The target is the carph-isopro domain-containing protein from Paracoccus, possibly one domain of it: MTYAHRIIQKFGGVRAAAAACRKAPSTVQGWKDRGSIPDAEKPLVLAAAIRNGIAISRDDFWPIDSTTSEDAA
The starting binder, a nanobody numbered sequentially along its chain, is: QVQLVESGGGLVQAGDSLRLSCAASGRTDSIDPMGWFRQAPGKERERVASIDLDTDSTDYADSVKGRFTISRDNAKRTLYLQMNTLKPEDTAVYYCAALDLLLRQYWGQGTQVTVSS

Backbone model:
Amino acid sequence: MTYAHRIIQKFGGVRAAAAACRKAPSTVQGWKDRGSIPDAEKPLVLAAAIRNGIAISRDDFWPIDSTTSEDAA
Amino acid sequence: QVQLVESGGGLVQAGDSLRLSCAASGRTDSIDPMGWFRQAPGKERERVASIDLDTDSTDYADSVKGRFTISRDNAKRTLYLQMNTLKPEDTAVYYCAALDLLLRQYWGQGTQVTVSS
């Protein structure tokens, strides 16, 4: 699970995160799909979490790199 | 712009201790938090430890609690990881990492730690 997906889940999903961040749901869906929040948006997302009492801190923005297209089979 | 350089990795035996260092340079007044990550062969990169540079509050992965200690010097330019009671399972490339005030990520090139049984 990417950091972007994890953060969006903590808000309660794409629509909840979009409302809290004052963004269109399609914009937040894009973050989830890419597994990345644009650098310019990261401080705004953290601020939205604080305003809404969501347990998100700077530690939630550590990316966990998936460095391979893992082929388990 | 921040540069991170790890050192202190090597080959040790199970039960040994090892201390990793991470030298930070550039705009180091604009980073917080810092942390250590590791990636073993065939595994995802995982967080090992992190530290809040304002409060010195620390957090550890369950697999290393009680054995590893993250710390830094008072000048906030060097991050350390003291690894005690090393196990073969700790074998990995260890990365120093930081977030800046805008939550942009910075990574070192990694240092290899190999623990033989």
Every structure and every binding effect described here is computed, and none should be taken as an experimental finding.

The first mutant carries L99R, in CDR3. In the starting design, which is the first running best, L99 rests against the target's F61 and W62, two aromatic residues. The substitution is predicted to be damaging, and the starting design is kept. The model finds no settled position for R99. A likely reason is that a charged side chain, with nothing else changed, gives up the greasy contact that leucine makes with the aromatic pair.

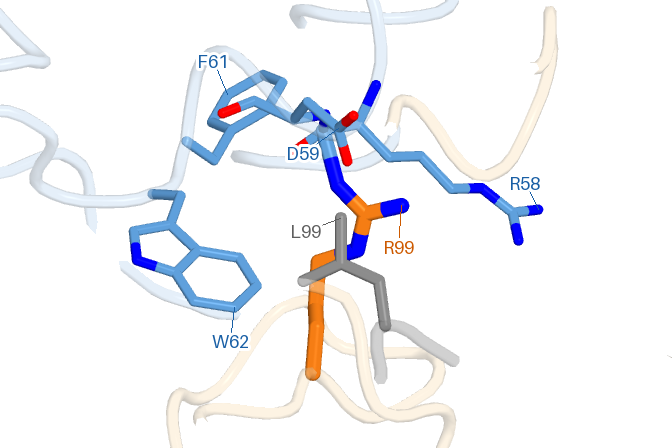
Close-up of L99R, with the old side chain in gray, the new one in orange and the target's R58, D59, F61 and W62 in blue. Here and below, any dashes link polar atoms that lie close in one sampled model; the text follows the consensus of the predictions, so the two can differ.

P33K, in CDR1, is made on the same starting design. P33 lies against the target's R58 and W62. The substitution is predicted to be tolerated, with no real change in either direction, and the running best stays as it was. K33 forms a salt bridge with the target's D59 and keeps its contact with W62. Elsewhere, the side chain of the binder's Q105 gains a hydrogen bond to the backbone of F61, while L99 loses its contact with F61. The new charge pairing may simply be offset by what is lost around it.

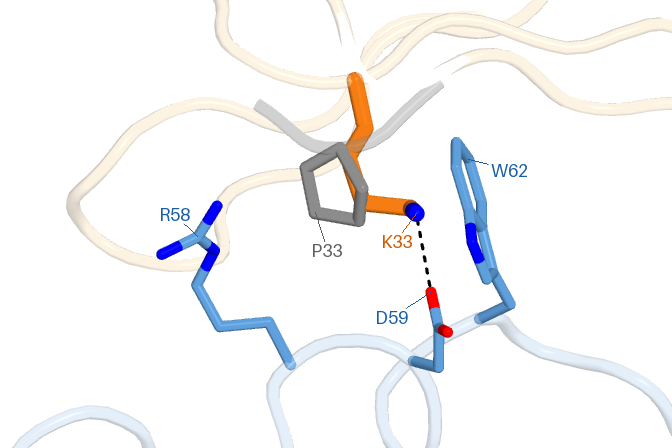
Close-up of P33K, showing the target's R58, D59 and W62.

The next mutant is R104S, in CDR3, again on the starting design. R104 lies against the target's D39, an acidic residue. The predicted effect is neutral, and the substitution is not carried forward. S104 has no reliably modelled position. Serine is shorter and uncharged, so the likely reading is that the arginine's contact with D39 contributes little in this particular background.

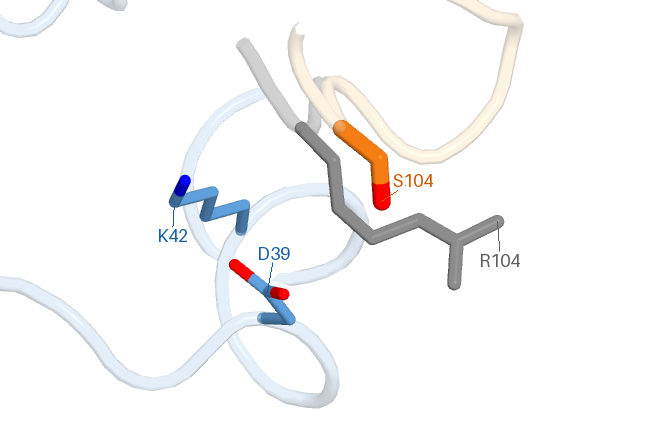
Close-up of R104S, showing the target's D39 and K42.

L101Y, also in CDR3, replaces a leucine that makes only marginal contact with the target's R58. The substitution is predicted to be advantageous, and the L101Y mutant becomes the running best. Y101 now hydrogen-bonds to R58, but through its backbone rather than its ring. The side chain of Q105 gains a hydrogen bond to the backbone of F61 and a contact with W62, giving up its contact with P63. Since the tyrosine side chain itself shows no direct contact, the benefit probably comes from a resettled CDR3 loop.

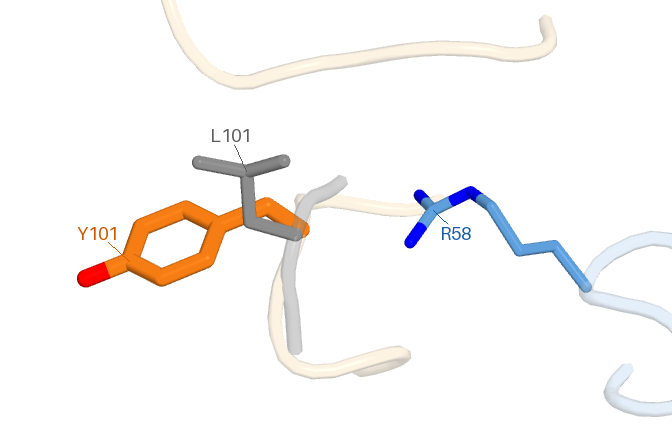
Close-up of L101Y, showing the target's R58.

R104S is then made in the Y101 background, where R104 still lies against D39. Here the predicted effect is negative, and the running best is unchanged. As before, the model gives no dependable placement for S104. Losing a positive charge beside an acidic residue is a plausible cost, but the contacts do not show why it matters here and not in the starting design.

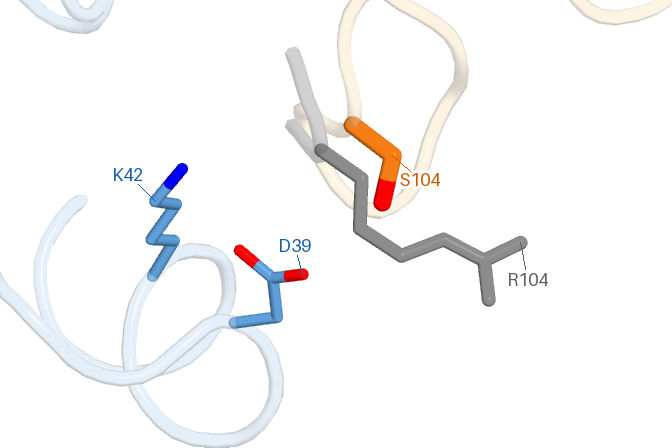
Close-up of R104S in the Y101 background, showing the target's D39 and K42.

A triple mutant, P33Q/G35L/A97V, alters two positions in CDR1 and one in CDR3. P33 and A97 both rest on the target's W62, and G35 comes only marginally close to it. The combination is predicted to be strongly damaging and is dropped. None of the three new side chains has a confident position. Added bulk at 35 and 97 may crowd the region around W62, but the mutant cannot show which substitution is responsible.

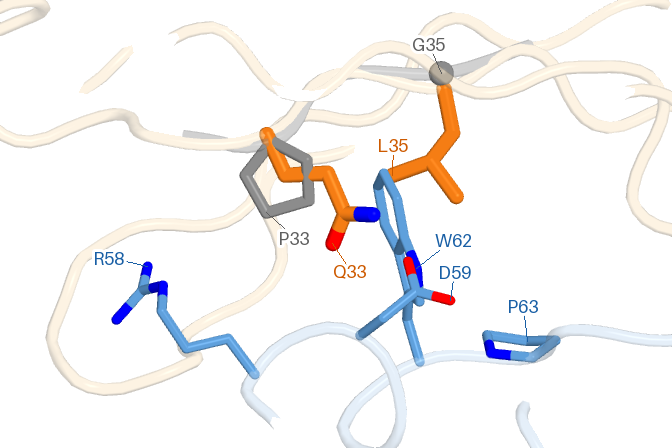
Close-up of P33Q and G35L, with the mutant laid onto the earlier design's pose and the target's R58, D59, W62 and P63 shown.

R104L puts a greasy side chain where arginine meets D39. It is predicted to be damaging, and the running best stands. L104 still touches D39, but the whole binding pose shifts: the framework residue F37 gains a contact with the target's I64, while Q105 loses both its hydrogen bond to F61 and its contact with W62. Leucine can offer an acidic residue neither charge nor hydrogen bonding, which probably makes it a poor neighbor for D39.

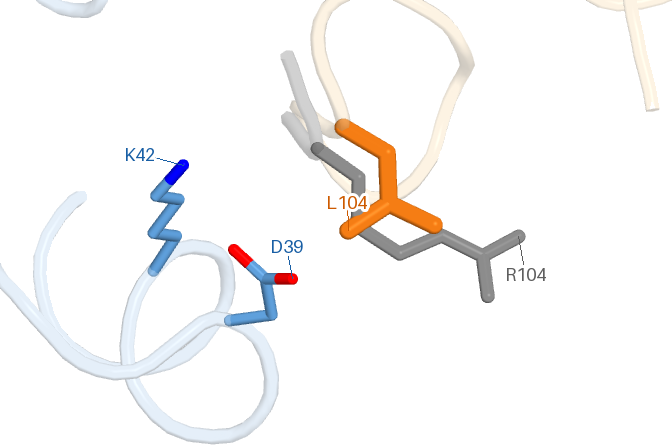
Close-up of R104L, showing the target's D39 and K42.

L99I exchanges one greasy residue for another of equal size at the position that covers F61 and W62. The predicted effect is strongly negative, and L99 is retained. I99 has no confident position. The two side chains differ only in where they branch, so the likely inference is that shape, and not just greasiness, matters against the aromatic pair.

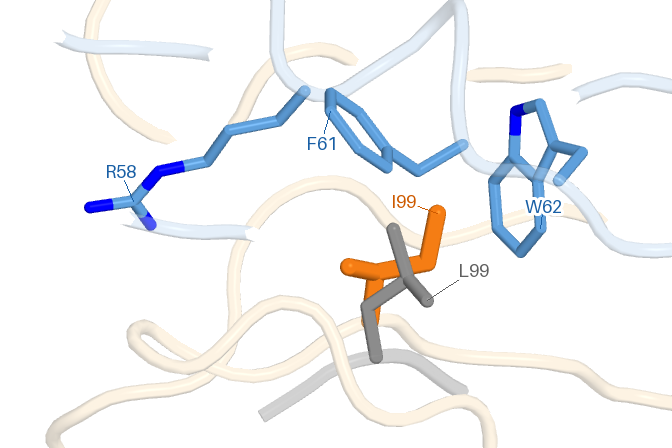
Close-up of L99I, showing the target's R58, F61 and W62.

P33S replaces the proline that rests on W62 with a small polar residue. This mutant is predicted to be far worse than the running best, which remains in place. The model does not fix S33 against the target. Serine offers less nonpolar surface than proline, which may leave W62 poorly covered.

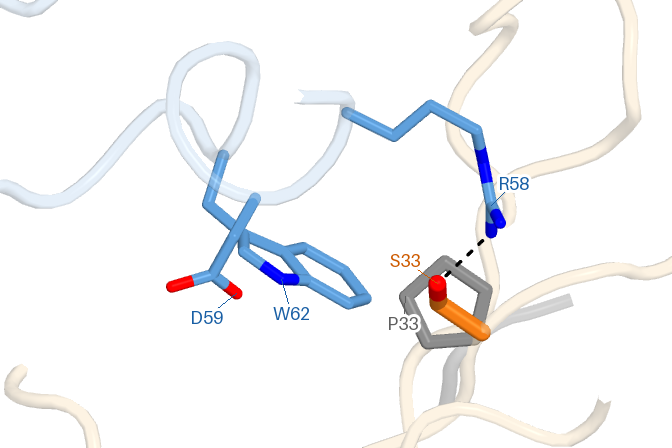
Close-up of P33S, showing the target's R58, D59 and W62.

L99E places an acidic side chain at the position facing F61 and W62. It is predicted to be severely damaging and is not kept. E99 has no well-defined position in the model. As with the first substitution tried here, a charge in place of leucine probably sacrifices the nonpolar contact with the two aromatic residues.

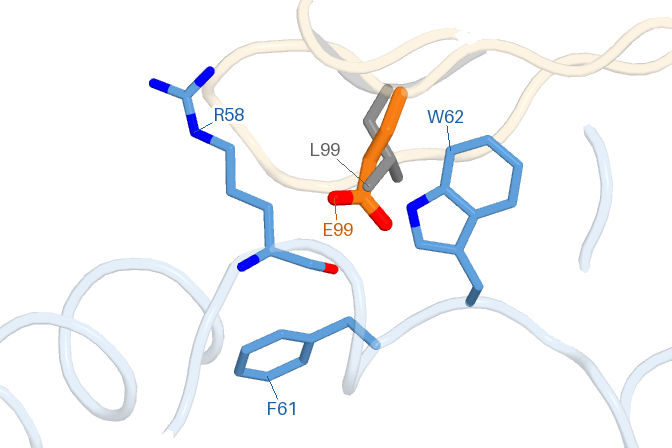
Close-up of L99E, showing the target's R58, F61 and W62.

Q105T shortens a CDR3 side chain that hydrogen-bonds to the backbone of F61 and to the target's D71, and also rests on W62. The substitution is predicted to be advantageous, and the mutant with Y101 and T105 becomes the running best. T105 gives up both hydrogen bonds but touches W62 and P63. Nearby, the framework residues F37 and R45 gain contacts with I64, although the binder's E44 comes close to the target's D65, which has the same charge. A compact side chain with a methyl group may suit this nonpolar patch better than a longer, more polar one.

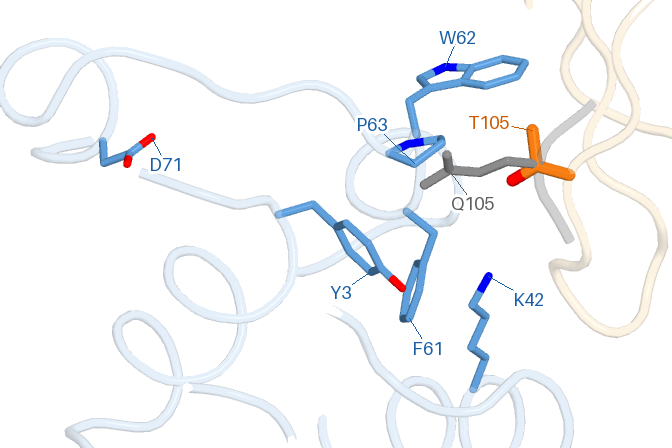
Close-up of Q105T, showing the target's Y3, K42, F61, W62, P63 and D71.

The triple mutant G35I/D59Y/L103D spans all three CDRs. G35 is only marginally in contact with W62, and the binder's D59 sits near the target's own D59, like charge facing like. L103 does more: its backbone hydrogen-bonds to K42, and its side chain lies among the target's K42, L46, R58 and F61. The combination is predicted to be strongly damaging and is abandoned. No new side chain is confidently placed. Putting a charged residue where leucine meets L46 and F61 is a likely contributor, but the three effects cannot be separated.

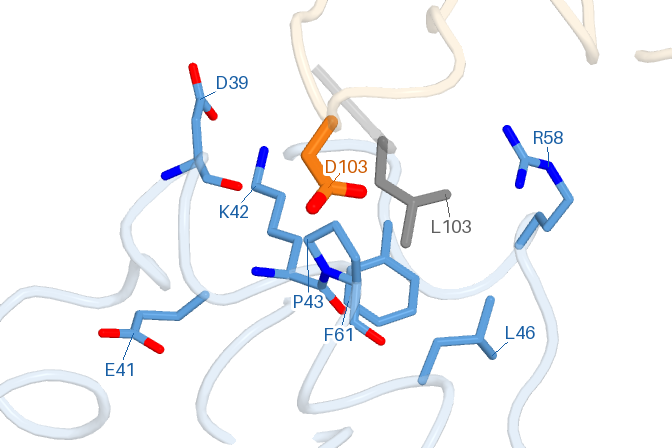
Close-up of L103D, with the mutant laid onto the earlier design's pose and the target's D39, E41, K42, P43, L46, R58 and F61 shown.

Another triple, D32F/S50A/L99V, also touches each CDR. The backbone of D32 hydrogen-bonds to R58, S50 sits at the edge of the target's D59 and W62, and L99 covers F61 and W62. The predicted effect is again strongly negative, so all three original residues stay. None of the replacements settles into a clear position. Valine is shorter than leucine and may not cover the aromatic pair as well, though the other two changes could be equally to blame.

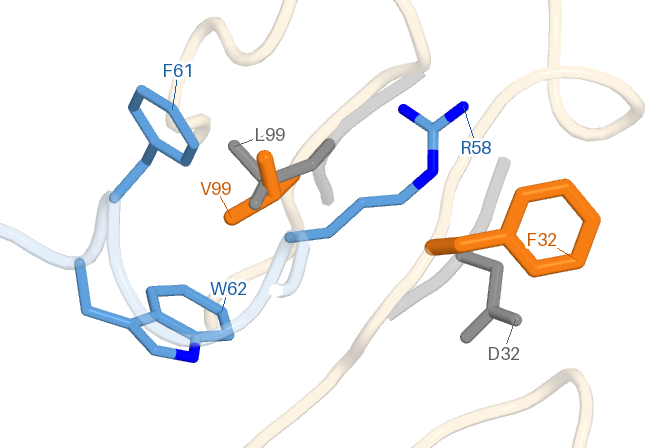
Close-up of L99V and D32F, showing the target's R58, F61 and W62.

P33K is now made in the background with Y101 and T105, where P33 touches R58 and W62. This time it is predicted to be strongly damaging, and the running best does not change. K33 does form a salt bridge with the target's D59 and touches W62, and D32 trades its backbone hydrogen bond for a salt bridge with R58. However, the framework residue R47 loses its own salt bridge with the target's D59, and R45 loses I64. The lysine may be replacing one charge pairing with another instead of adding one, although that hardly accounts for so large a drop.

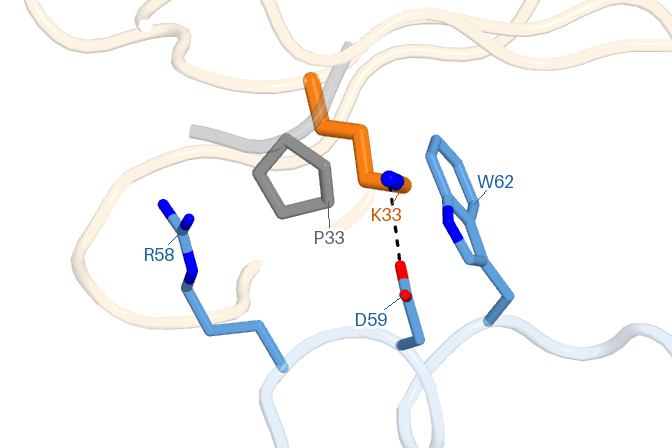
Close-up of P33K in the background with Y101 and T105, showing the target's R58, D59 and W62.

P33K/L99R/R104S combines changes at three positions, where P33 lies on R58 and W62, L99 on F61 and W62, and R104 on D39. The combination is predicted to be advantageous and becomes the running best. K33 forms a salt bridge with the target's D59 and touches W62. R99 also forms a salt bridge with D59, touches W62 and hydrogen-bonds through its side chain to the backbone of R58, despite the like charge of that residue. S104 stays against D39, and D32 forms a salt bridge with R58. Two positive side chains near an acidic residue offer a plausible reason, but the gain belongs to the combination, and no single substitution can claim it.

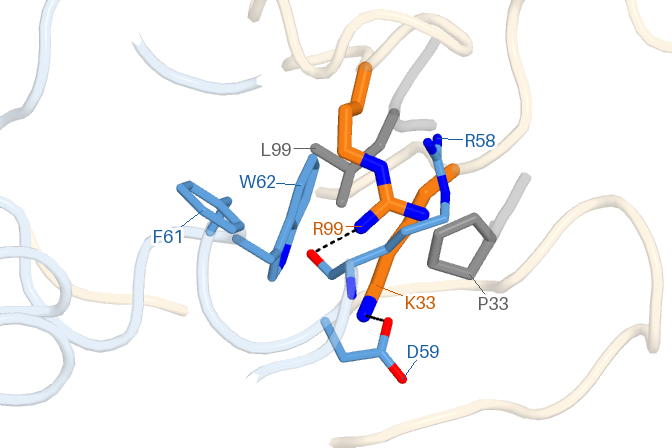
Close-up of L99R and P33K, showing the target's R58, D59, F61 and W62.

I31L, in CDR1, changes a residue that has no steady contact with the target. It is predicted to be tolerated, with essentially no effect, and is not adopted. L31 makes no steady contact either, and the two side chains are alike in size and greasiness, so a neutral result is unsurprising.

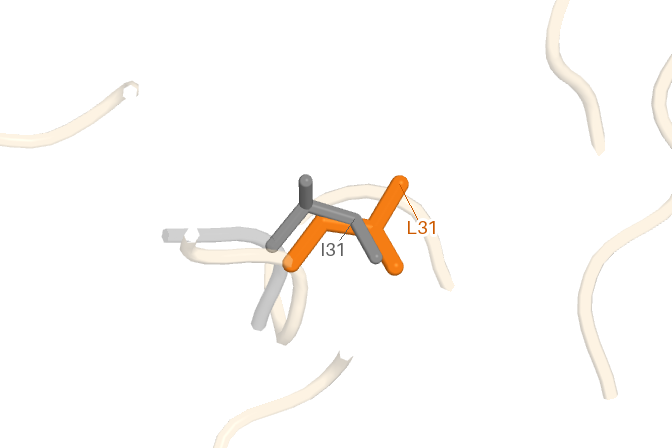
Close-up of I31L, where no target residue is close enough to be drawn.

The best design overall is therefore the one carrying P33K, L99R, L101Y, R104S and Q105T, predicted to be far better than the starting nanobody, with moderate confidence in its modelled interface: QVQLVESGGGLVQAGDSLRLSCAASGRTDSIDKMGWFRQAPGKERERVASIDLDTDSTDYADSVKGRFTISRDNAKRTLYLQMNTLKPEDTAVYYCAARDYLLSTYWGQGTQVTVSS

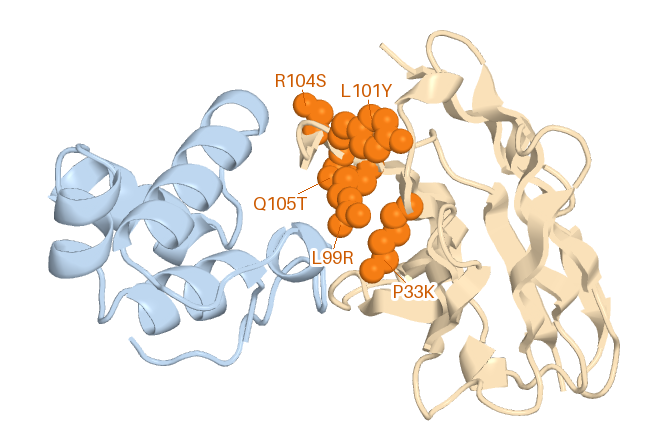
The whole final complex, with the target in pale blue, the binder in pale orange and the side chains that differ from the start shown as orange spheres.

Taken together, the predictions favor a binder that answers two features of this target: a nonpolar surface around F61, W62 and P63, and the charged residues D39, K42, R58 and D59. Position 99 is the most sensitive one tested. With proline at 33, leucine is favored there over isoleucine, glutamate or arginine; arginine appears in the best design only together with K33 and S104. Position 33 likewise depends on its surroundings: lysine alone ranges from neutral to strongly damaging, and serine is disfavored. Positive charges aimed at the target's D59 are thus best designed as a set.

Tyrosine is favored over leucine at 101, and compact threonine over glutamine at 105. At 104, leucine is disfavored beside D39, while serine depends on the background. L103, lying among K42, L46, R58 and F61, looks worth keeping greasy, and D32 worth keeping acidic opposite R58, but each was changed only within a damaging combination. The same doubt applies to avoiding bulk at G35. Position 31 appears free to vary between similar greasy residues.